Researcher: A phenylalanine sits beside a proline on a mostly helical face of our target, the twitching motility protein PilT from Methylobacterium.

The target sequence is: MTTDLVFVDTNVFLYARDDRYPDKQRTVTHWLATLAAREALVVSPQVIGEIHNAVLRGKVAVDSAEMRRMTLELQPFSQGATDLELITRAWSIRTETTFQWWDCIILAAATRAGCRYLLSEDYQHDRTVRGTTILNPFMVGPEAVVTEH

The starting design, an 82-residue minibinder, is: MKKELRAQMAALVIPGNVELAKEFAKEWLKKNGLTEKDLEYIYKHRDEFIEIVENTPDTDTSTAREIFERFREMVKERGLDN

Modeller: Every structure and binding effect here is computed rather than measured.

Researcher: Which way does binding move with the binder mutations Pro15Tyr and Asp47Glu?

Modeller: Predicted binding deteriorates. A rigid loop proline becomes aromatic and an acid in helix 4 lengthens, but neither this variant nor the start docks reliably, so contacts cannot explain why.

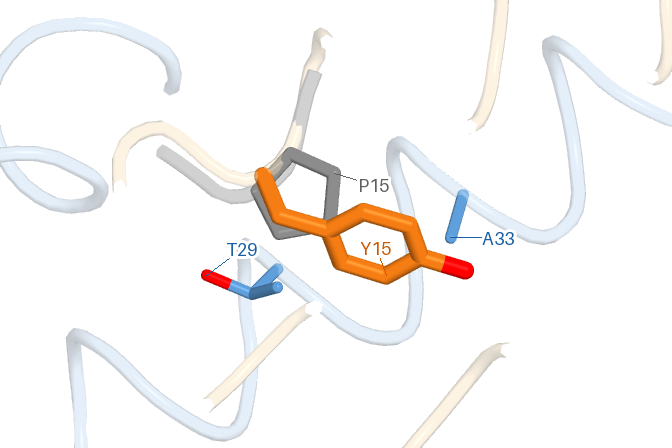
Pro15Tyr with target Thr29 and Ala33, showing the old side chain in gray, the new in orange and target residues in blue. The close-ups each come from a single predicted structure, whose polar contacts are dashed; the discussion ignores those that don't recur across predictions.

Researcher: Does Leu20Asn with Arg46Lys gain affinity?

Modeller: No, predicted affinity falls below the start's. Helix 2 trades a hydrophobic side chain for an amide, while helix 4 keeps its positive charge. The binder's placement remains uncertain.

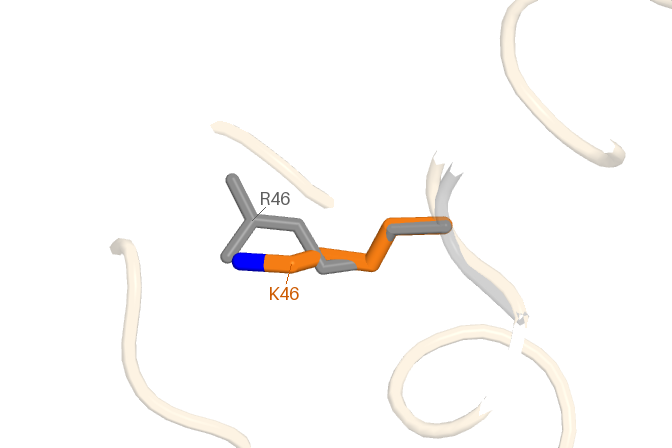
Arg46Lys, with the old binder overlaid on the new pose and no target residue near enough to draw.

Researcher: With Glu4Leu and Phe24Leu, does the binder hold on any differently?

Modeller: Yes, it is predicted to lose hold relative to the start. Helix 1 gives up a charge and helix 2 an aromatic ring, again without a trustworthy pose to interpret.

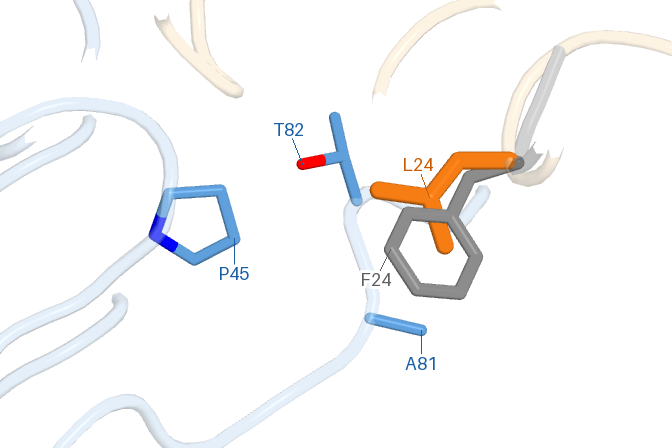
Phe24Leu with target Pro45, Ala81 and Thr82, the old binder overlaid on the new pose.

Researcher: How would you classify the effect of Arg46Glu alone?

Modeller: Decreased binding, as modelled. This reverses a charge on helix 4, but no partner can be assigned with confidence. The start remains the incumbent.

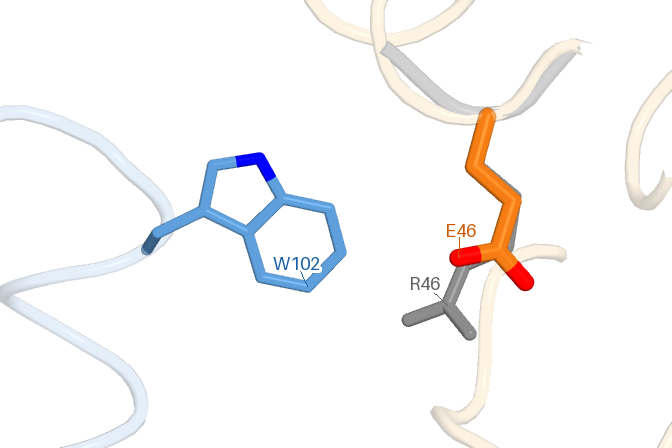
Arg46Glu with target Trp102, the old binder overlaid on the new pose.

Researcher: Would Ala7Gln make a stronger or weaker binder?

Modeller: Far stronger, by prediction, and the pose is now well defined. From helix 1, the glutamine lies against target Pro76 and Phe77 and hydrogen-bonds to the backbone of that proline. Alanine's methyl cannot make such a bond, so the longer amide probably fixes the helix in place. This becomes the incumbent.

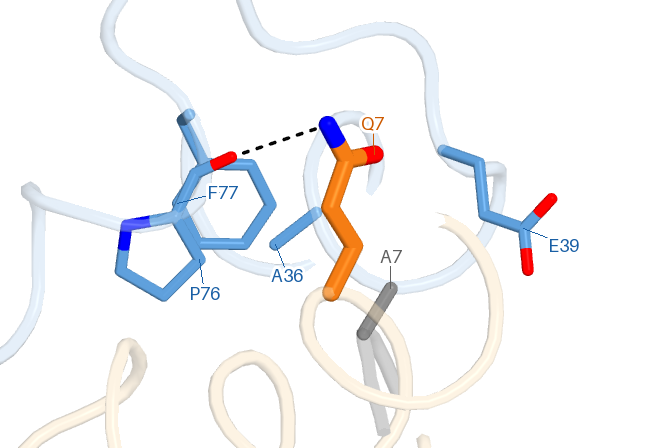
Ala7Gln with target Ala36, Glu39, Pro76 and Phe77.

Researcher: In which direction does adding Ala10Ile take binding?

Modeller: Downward, in the prediction. This helix 1 alanine rests on target Pro76 and Phe77, whereas isoleucine meets target Glu73 and Phe77. Binder Gln7 also stops packing against the proline, so the branched side chain may disturb the helix's seating.

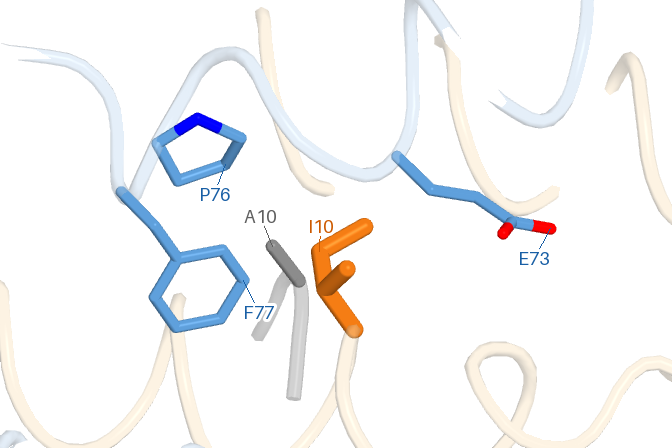
Ala10Ile with target Glu73, Pro76 and Phe77.

Researcher: Is Lys3Thr with Arg6Trp a gain in affinity?

Modeller: No, computed affinity drops sharply. In helix 1, position 3 goes from grazing target Gln79 to grazing target Glu39, and position 6 stays against target Pro76. Binder Gln8 swaps its hydrogen bond from target Glu39 to the backbone of target Ala37, and binder Glu4 nears that same glutamate. Repulsion may contribute, but neither mutation can be singled out.

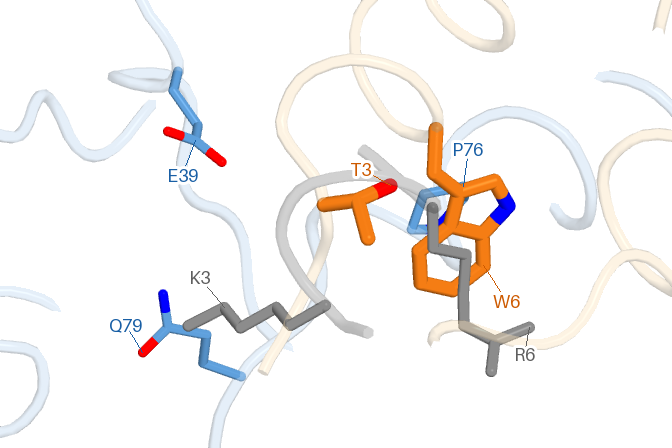
Arg6Trp and Lys3Thr with target Glu39, Pro76 and Gln79.

Researcher: Do Gln7Ala and Ile14Leu change the binder's hold?

Modeller: Yes, it is expected to hold far less well. Alanine keeps contact with target Phe77 but loses the packing and hydrogen bond at target Pro76. In the loop, leucine gains a backbone hydrogen bond to target Arg17 but leaves target Leu32 and Ala36. Given the earlier Ala7Gln trial, losing the glutamine is a likely cause.

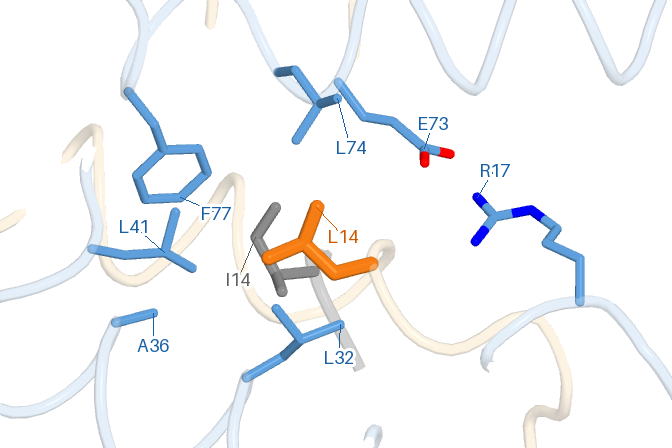
Ile14Leu with target Arg17, Leu32, Ala36, Glu73 and Phe77.

Researcher: Is binding increased, decreased or unchanged by Asp47Tyr?

Modeller: Greatly decreased, as predicted. The helix 4 aspartate forms a salt bridge with target Arg69. Tyrosine lies against that arginine and target Leu72 but is uncharged, which suggests that extra packing cannot replace the charge pair.

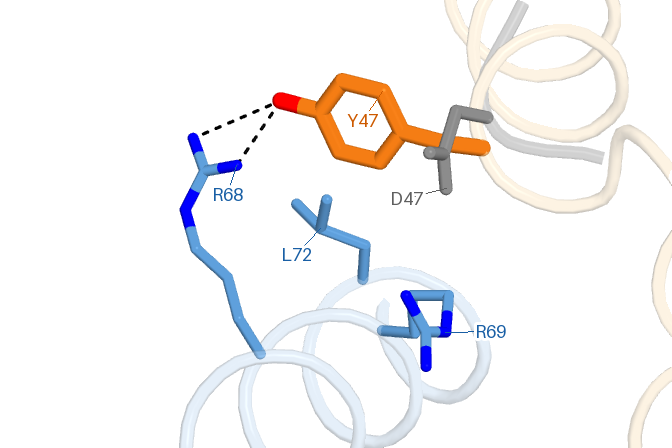
Asp47Tyr with target Arg68, Arg69 and Leu72.

Researcher: Is the binder stronger or weaker with Glu4Arg and Ala11Ile?

Modeller: Much weaker in the model, although both helix 1 residues gain contacts. Arginine forms a salt bridge with target Glu39, and isoleucine reaches beyond target Ala36 to Leu32 and Ala33. However, binder Gln8 loses target Glu39 and binder Ile14 loses target Ala36. Bulk at position 11 may displace its neighbours.

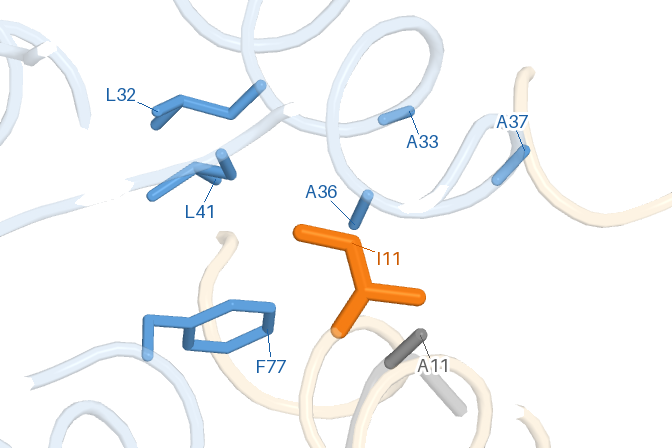
Ala11Ile with target Leu32, Ala33, Ala36 and Phe77.

Researcher: Does Arg6Tyr with Gln7Ile move binding up or down?

Modeller: Predicted binding deteriorates severely, and the docking becomes unreliable. Both original residues touch target Pro76. Isoleucine cannot supply glutamine's side-chain hydrogen bond, a plausible cause, though the tyrosine may also matter.

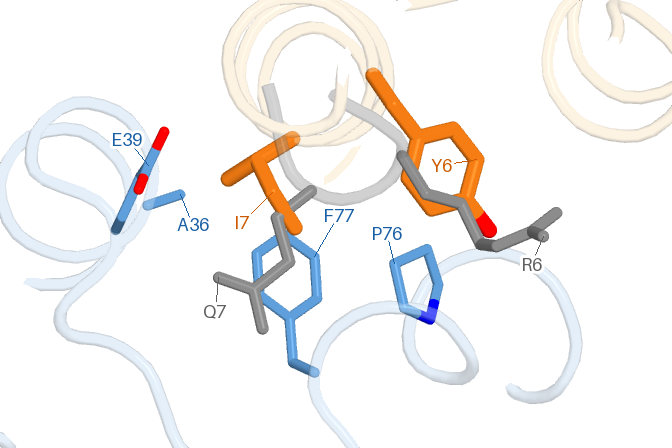
Gln7Ile and Arg6Tyr with target Ala36, Glu39, Pro76 and Phe77.

Researcher: Do Gln7Asp and Gln8Met raise affinity?

Modeller: No, they greatly reduce modelled affinity and leave no dependable pose. The two glutamines hydrogen-bond to the target's Pro76 backbone and Glu39, respectively. Neither new side chain is a hydrogen-bond donor, which may explain the loss.

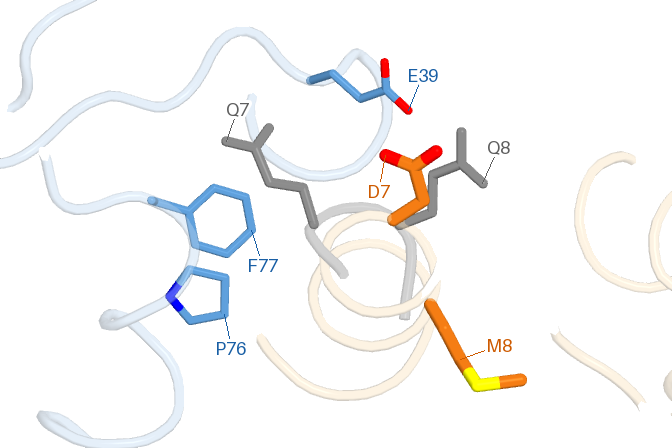
Gln7Asp and Gln8Met overlaid on the earlier design's pose, with target Glu39, Pro76 and Phe77.

Researcher: If we swap in Ala11Ser, does the hold differ?

Modeller: Yes, the predicted hold is far looser. Alanine sits against target Ala36, while serine only brushes it and target Phe77. Binder Gln8 again loses target Glu39, and binder Ile14 loses target Ala36. A hydroxyl may be poorly suited to this close, nonpolar spot.

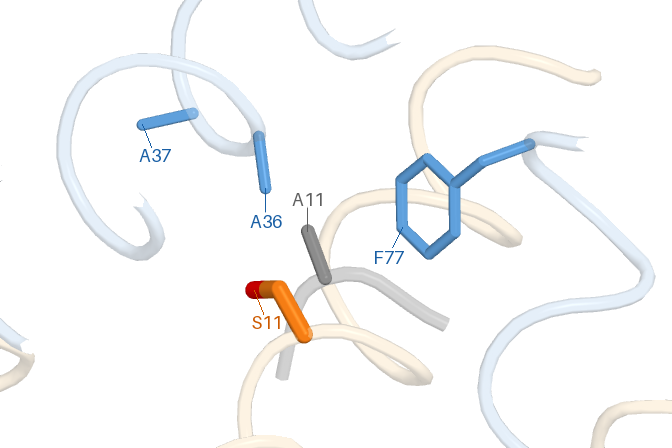
Ala11Ser with target Ala36, Ala37 and Phe77.

Researcher: How do you classify Asp47Glu with Ile50Leu?

Modeller: Computed binding is decreased. Glutamate keeps the salt bridge to target Arg69, and leucine keeps the packing against target Leu72 and Glu73. Nearby on helix 4, binder Arg46 loses its salt bridge to target Glu73, which may outweigh its moving away from the like charge of target Arg17.

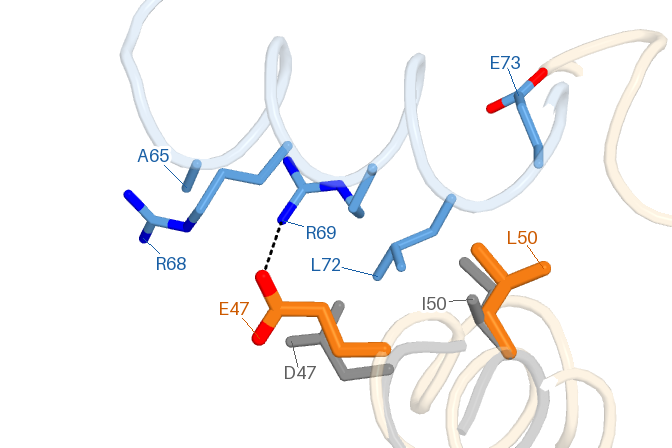
Ile50Leu and Asp47Glu with target Arg69, Leu72 and Glu73.

Researcher: Would Glu4Lys with Glu54Lys be stronger or weaker?

Modeller: Weaker, by prediction. The first lysine touches target Glu39 without a salt bridge. The second, on helix 4, keeps target Gln75 and adds target Leu72. Those gains may not repay binder Gln8 losing target Glu39 and binder Ala10 losing target Pro76.

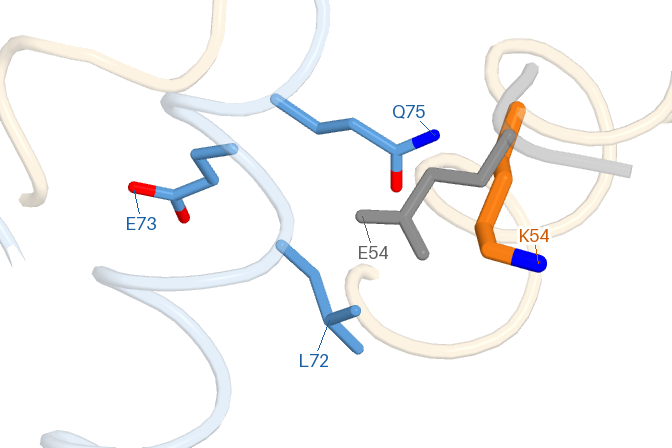
Glu54Lys with target Leu72, Glu73 and Gln75.

Researcher: Which way does binding go with Glu4Arg and Phe24Ala?

Modeller: Steeply down in the model, so the Ala7Gln design remains the incumbent. Arginine again pairs with target Glu39. On helix 2, the phenylalanine covers target His30, Ala33, Thr34 and Ala37, whereas alanine scarcely reaches target Ala33. That lost surface is a likely cause, although this trial does not isolate it.

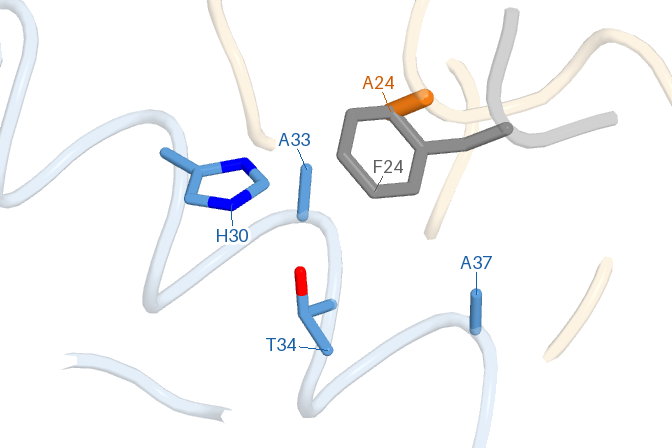
Phe24Ala with target His30, Ala33, Thr34 and Ala37.

Researcher: Is there an affinity gain from Ala11Gly with Glu54Met?

Modeller: Yes, predicted affinity improves, and both join the incumbent. Glycine only skims target Ala36 and Phe77, while binder Gln8 gains a hydrogen bond to the backbone of target Ala37. Position 54 moves from target Gln75 to Pro76, whose ring suits a nonpolar methionine. Glycine may let helix 1 settle differently, but either mutation could carry the gain.

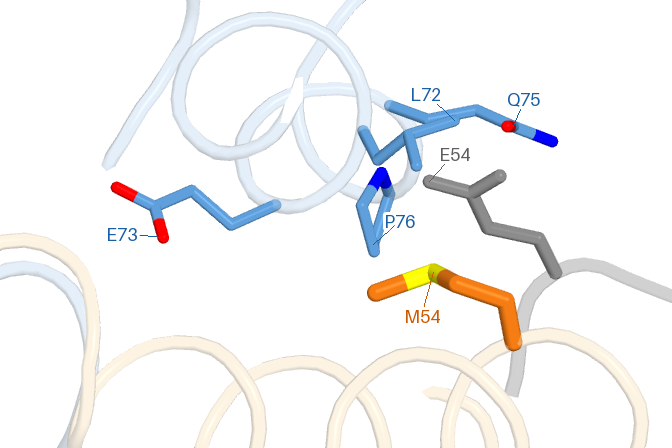
Glu54Met with target Leu72, Glu73, Gln75 and Pro76.

Researcher: Does the binder hold differently with Asn17Gln and Leu20Glu?

Modeller: Yes, it loses much of its predicted hold. The loop asparagine only grazes target Gln25, but the helix 2 leucine lies along target Gln25, Arg26 and Thr29. Neither replacement keeps a steady contact, and the pose shifts. Putting a charge at a packing position is probably the larger cost.

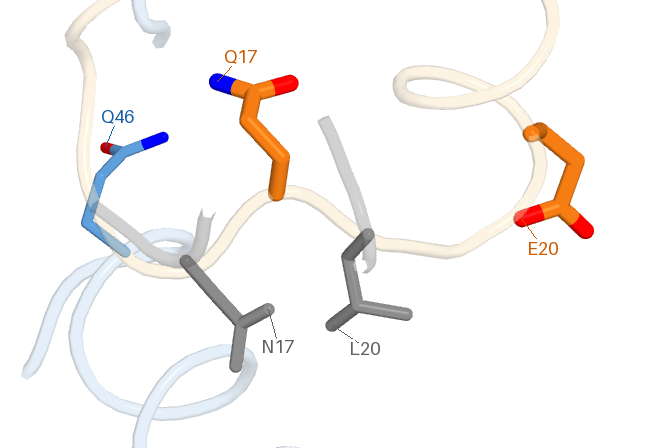
Leu20Glu and Asn17Gln with target Gln46, the old binder overlaid on the new pose.

Researcher: How would you classify Ala10Met with Pro15Ser?

Modeller: Increased binding, as computed, so both are kept. Where the incumbent's alanine touches only target Phe77, methionine spans target Glu73, Pro76 and Phe77. Its flexible, unbranched chain may fit where isoleucine does not. The loop serine stays against target Thr29 but lacks proline's backbone hydrogen bond to target Arg17. Their separate contributions are unknown.

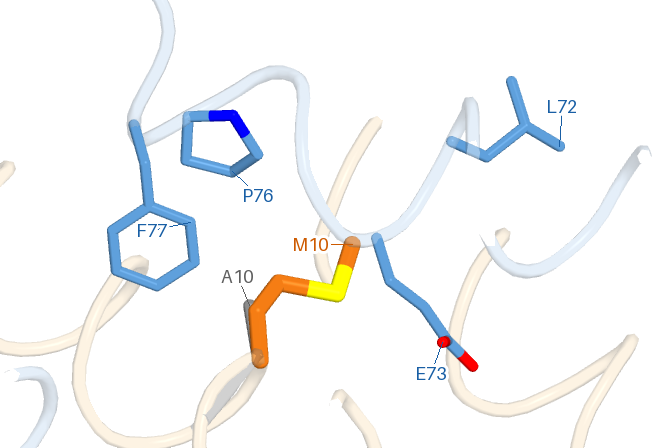
Ala10Met with target Leu72, Glu73, Pro76 and Phe77.

Researcher: Which design ranks highest overall?

Modeller: The one carrying Ala7Gln, Ala10Met, Ala11Gly, Pro15Ser and Glu54Met. It is predicted to bind far better than the start, with a confidently modelled interface.

Its sequence is: MKKELRQQMMGLVISGNVELAKEFAKEWLKKNGLTEKDLEYIYKHRDEFIEIVMNTPDTDTSTAREIFERFREMVKERGLDN

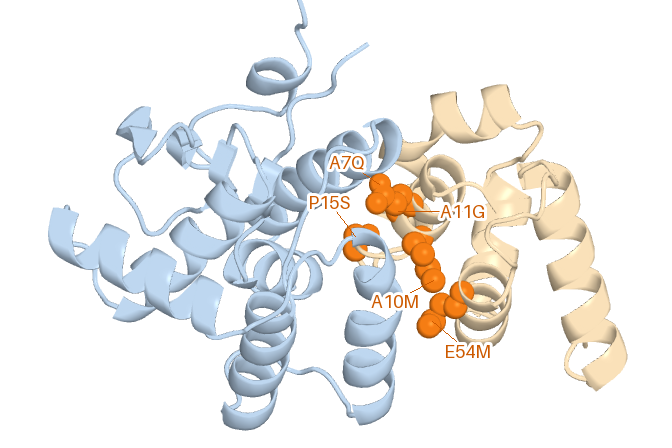
The final complex, with the target in pale blue, the binder in pale orange and side chains that differ from the start as orange spheres.

Researcher: What does this target want from a binder?

Modeller: Above all, the predictions favor glutamine at binder position 7, bonding to the backbone of target Pro76 and lying against target Phe77. They also favor an acid at 47, preferably aspartate, facing target Arg69. From paired mutations, and so less certainly, they favor flexible methionine at 10 and 54 and tiny glycine at 11.

In the final model, binder Ile14 supplies hydrophobic packing against target Leu32 and Phe77, and binder Ile50 and Met54 against target Leu72. Binder Leu20 and Phe24 cover the target helix around Arg26 and Thr29. Salt bridges join binder Glu23 to target Arg26, and binder Arg46 to target Glu66 and Glu73.

The predictions argue against replacing binder Gln7, and against isoleucine at 10, serine at 11 or tyrosine at 47. More tentatively, they disfavor bulk at 11, aromatics at 6, an acid at 20 and shrinking 24. Added contacts alone are a poor guide, since several variants gain them while their neighbours lose hydrogen bonds and packing.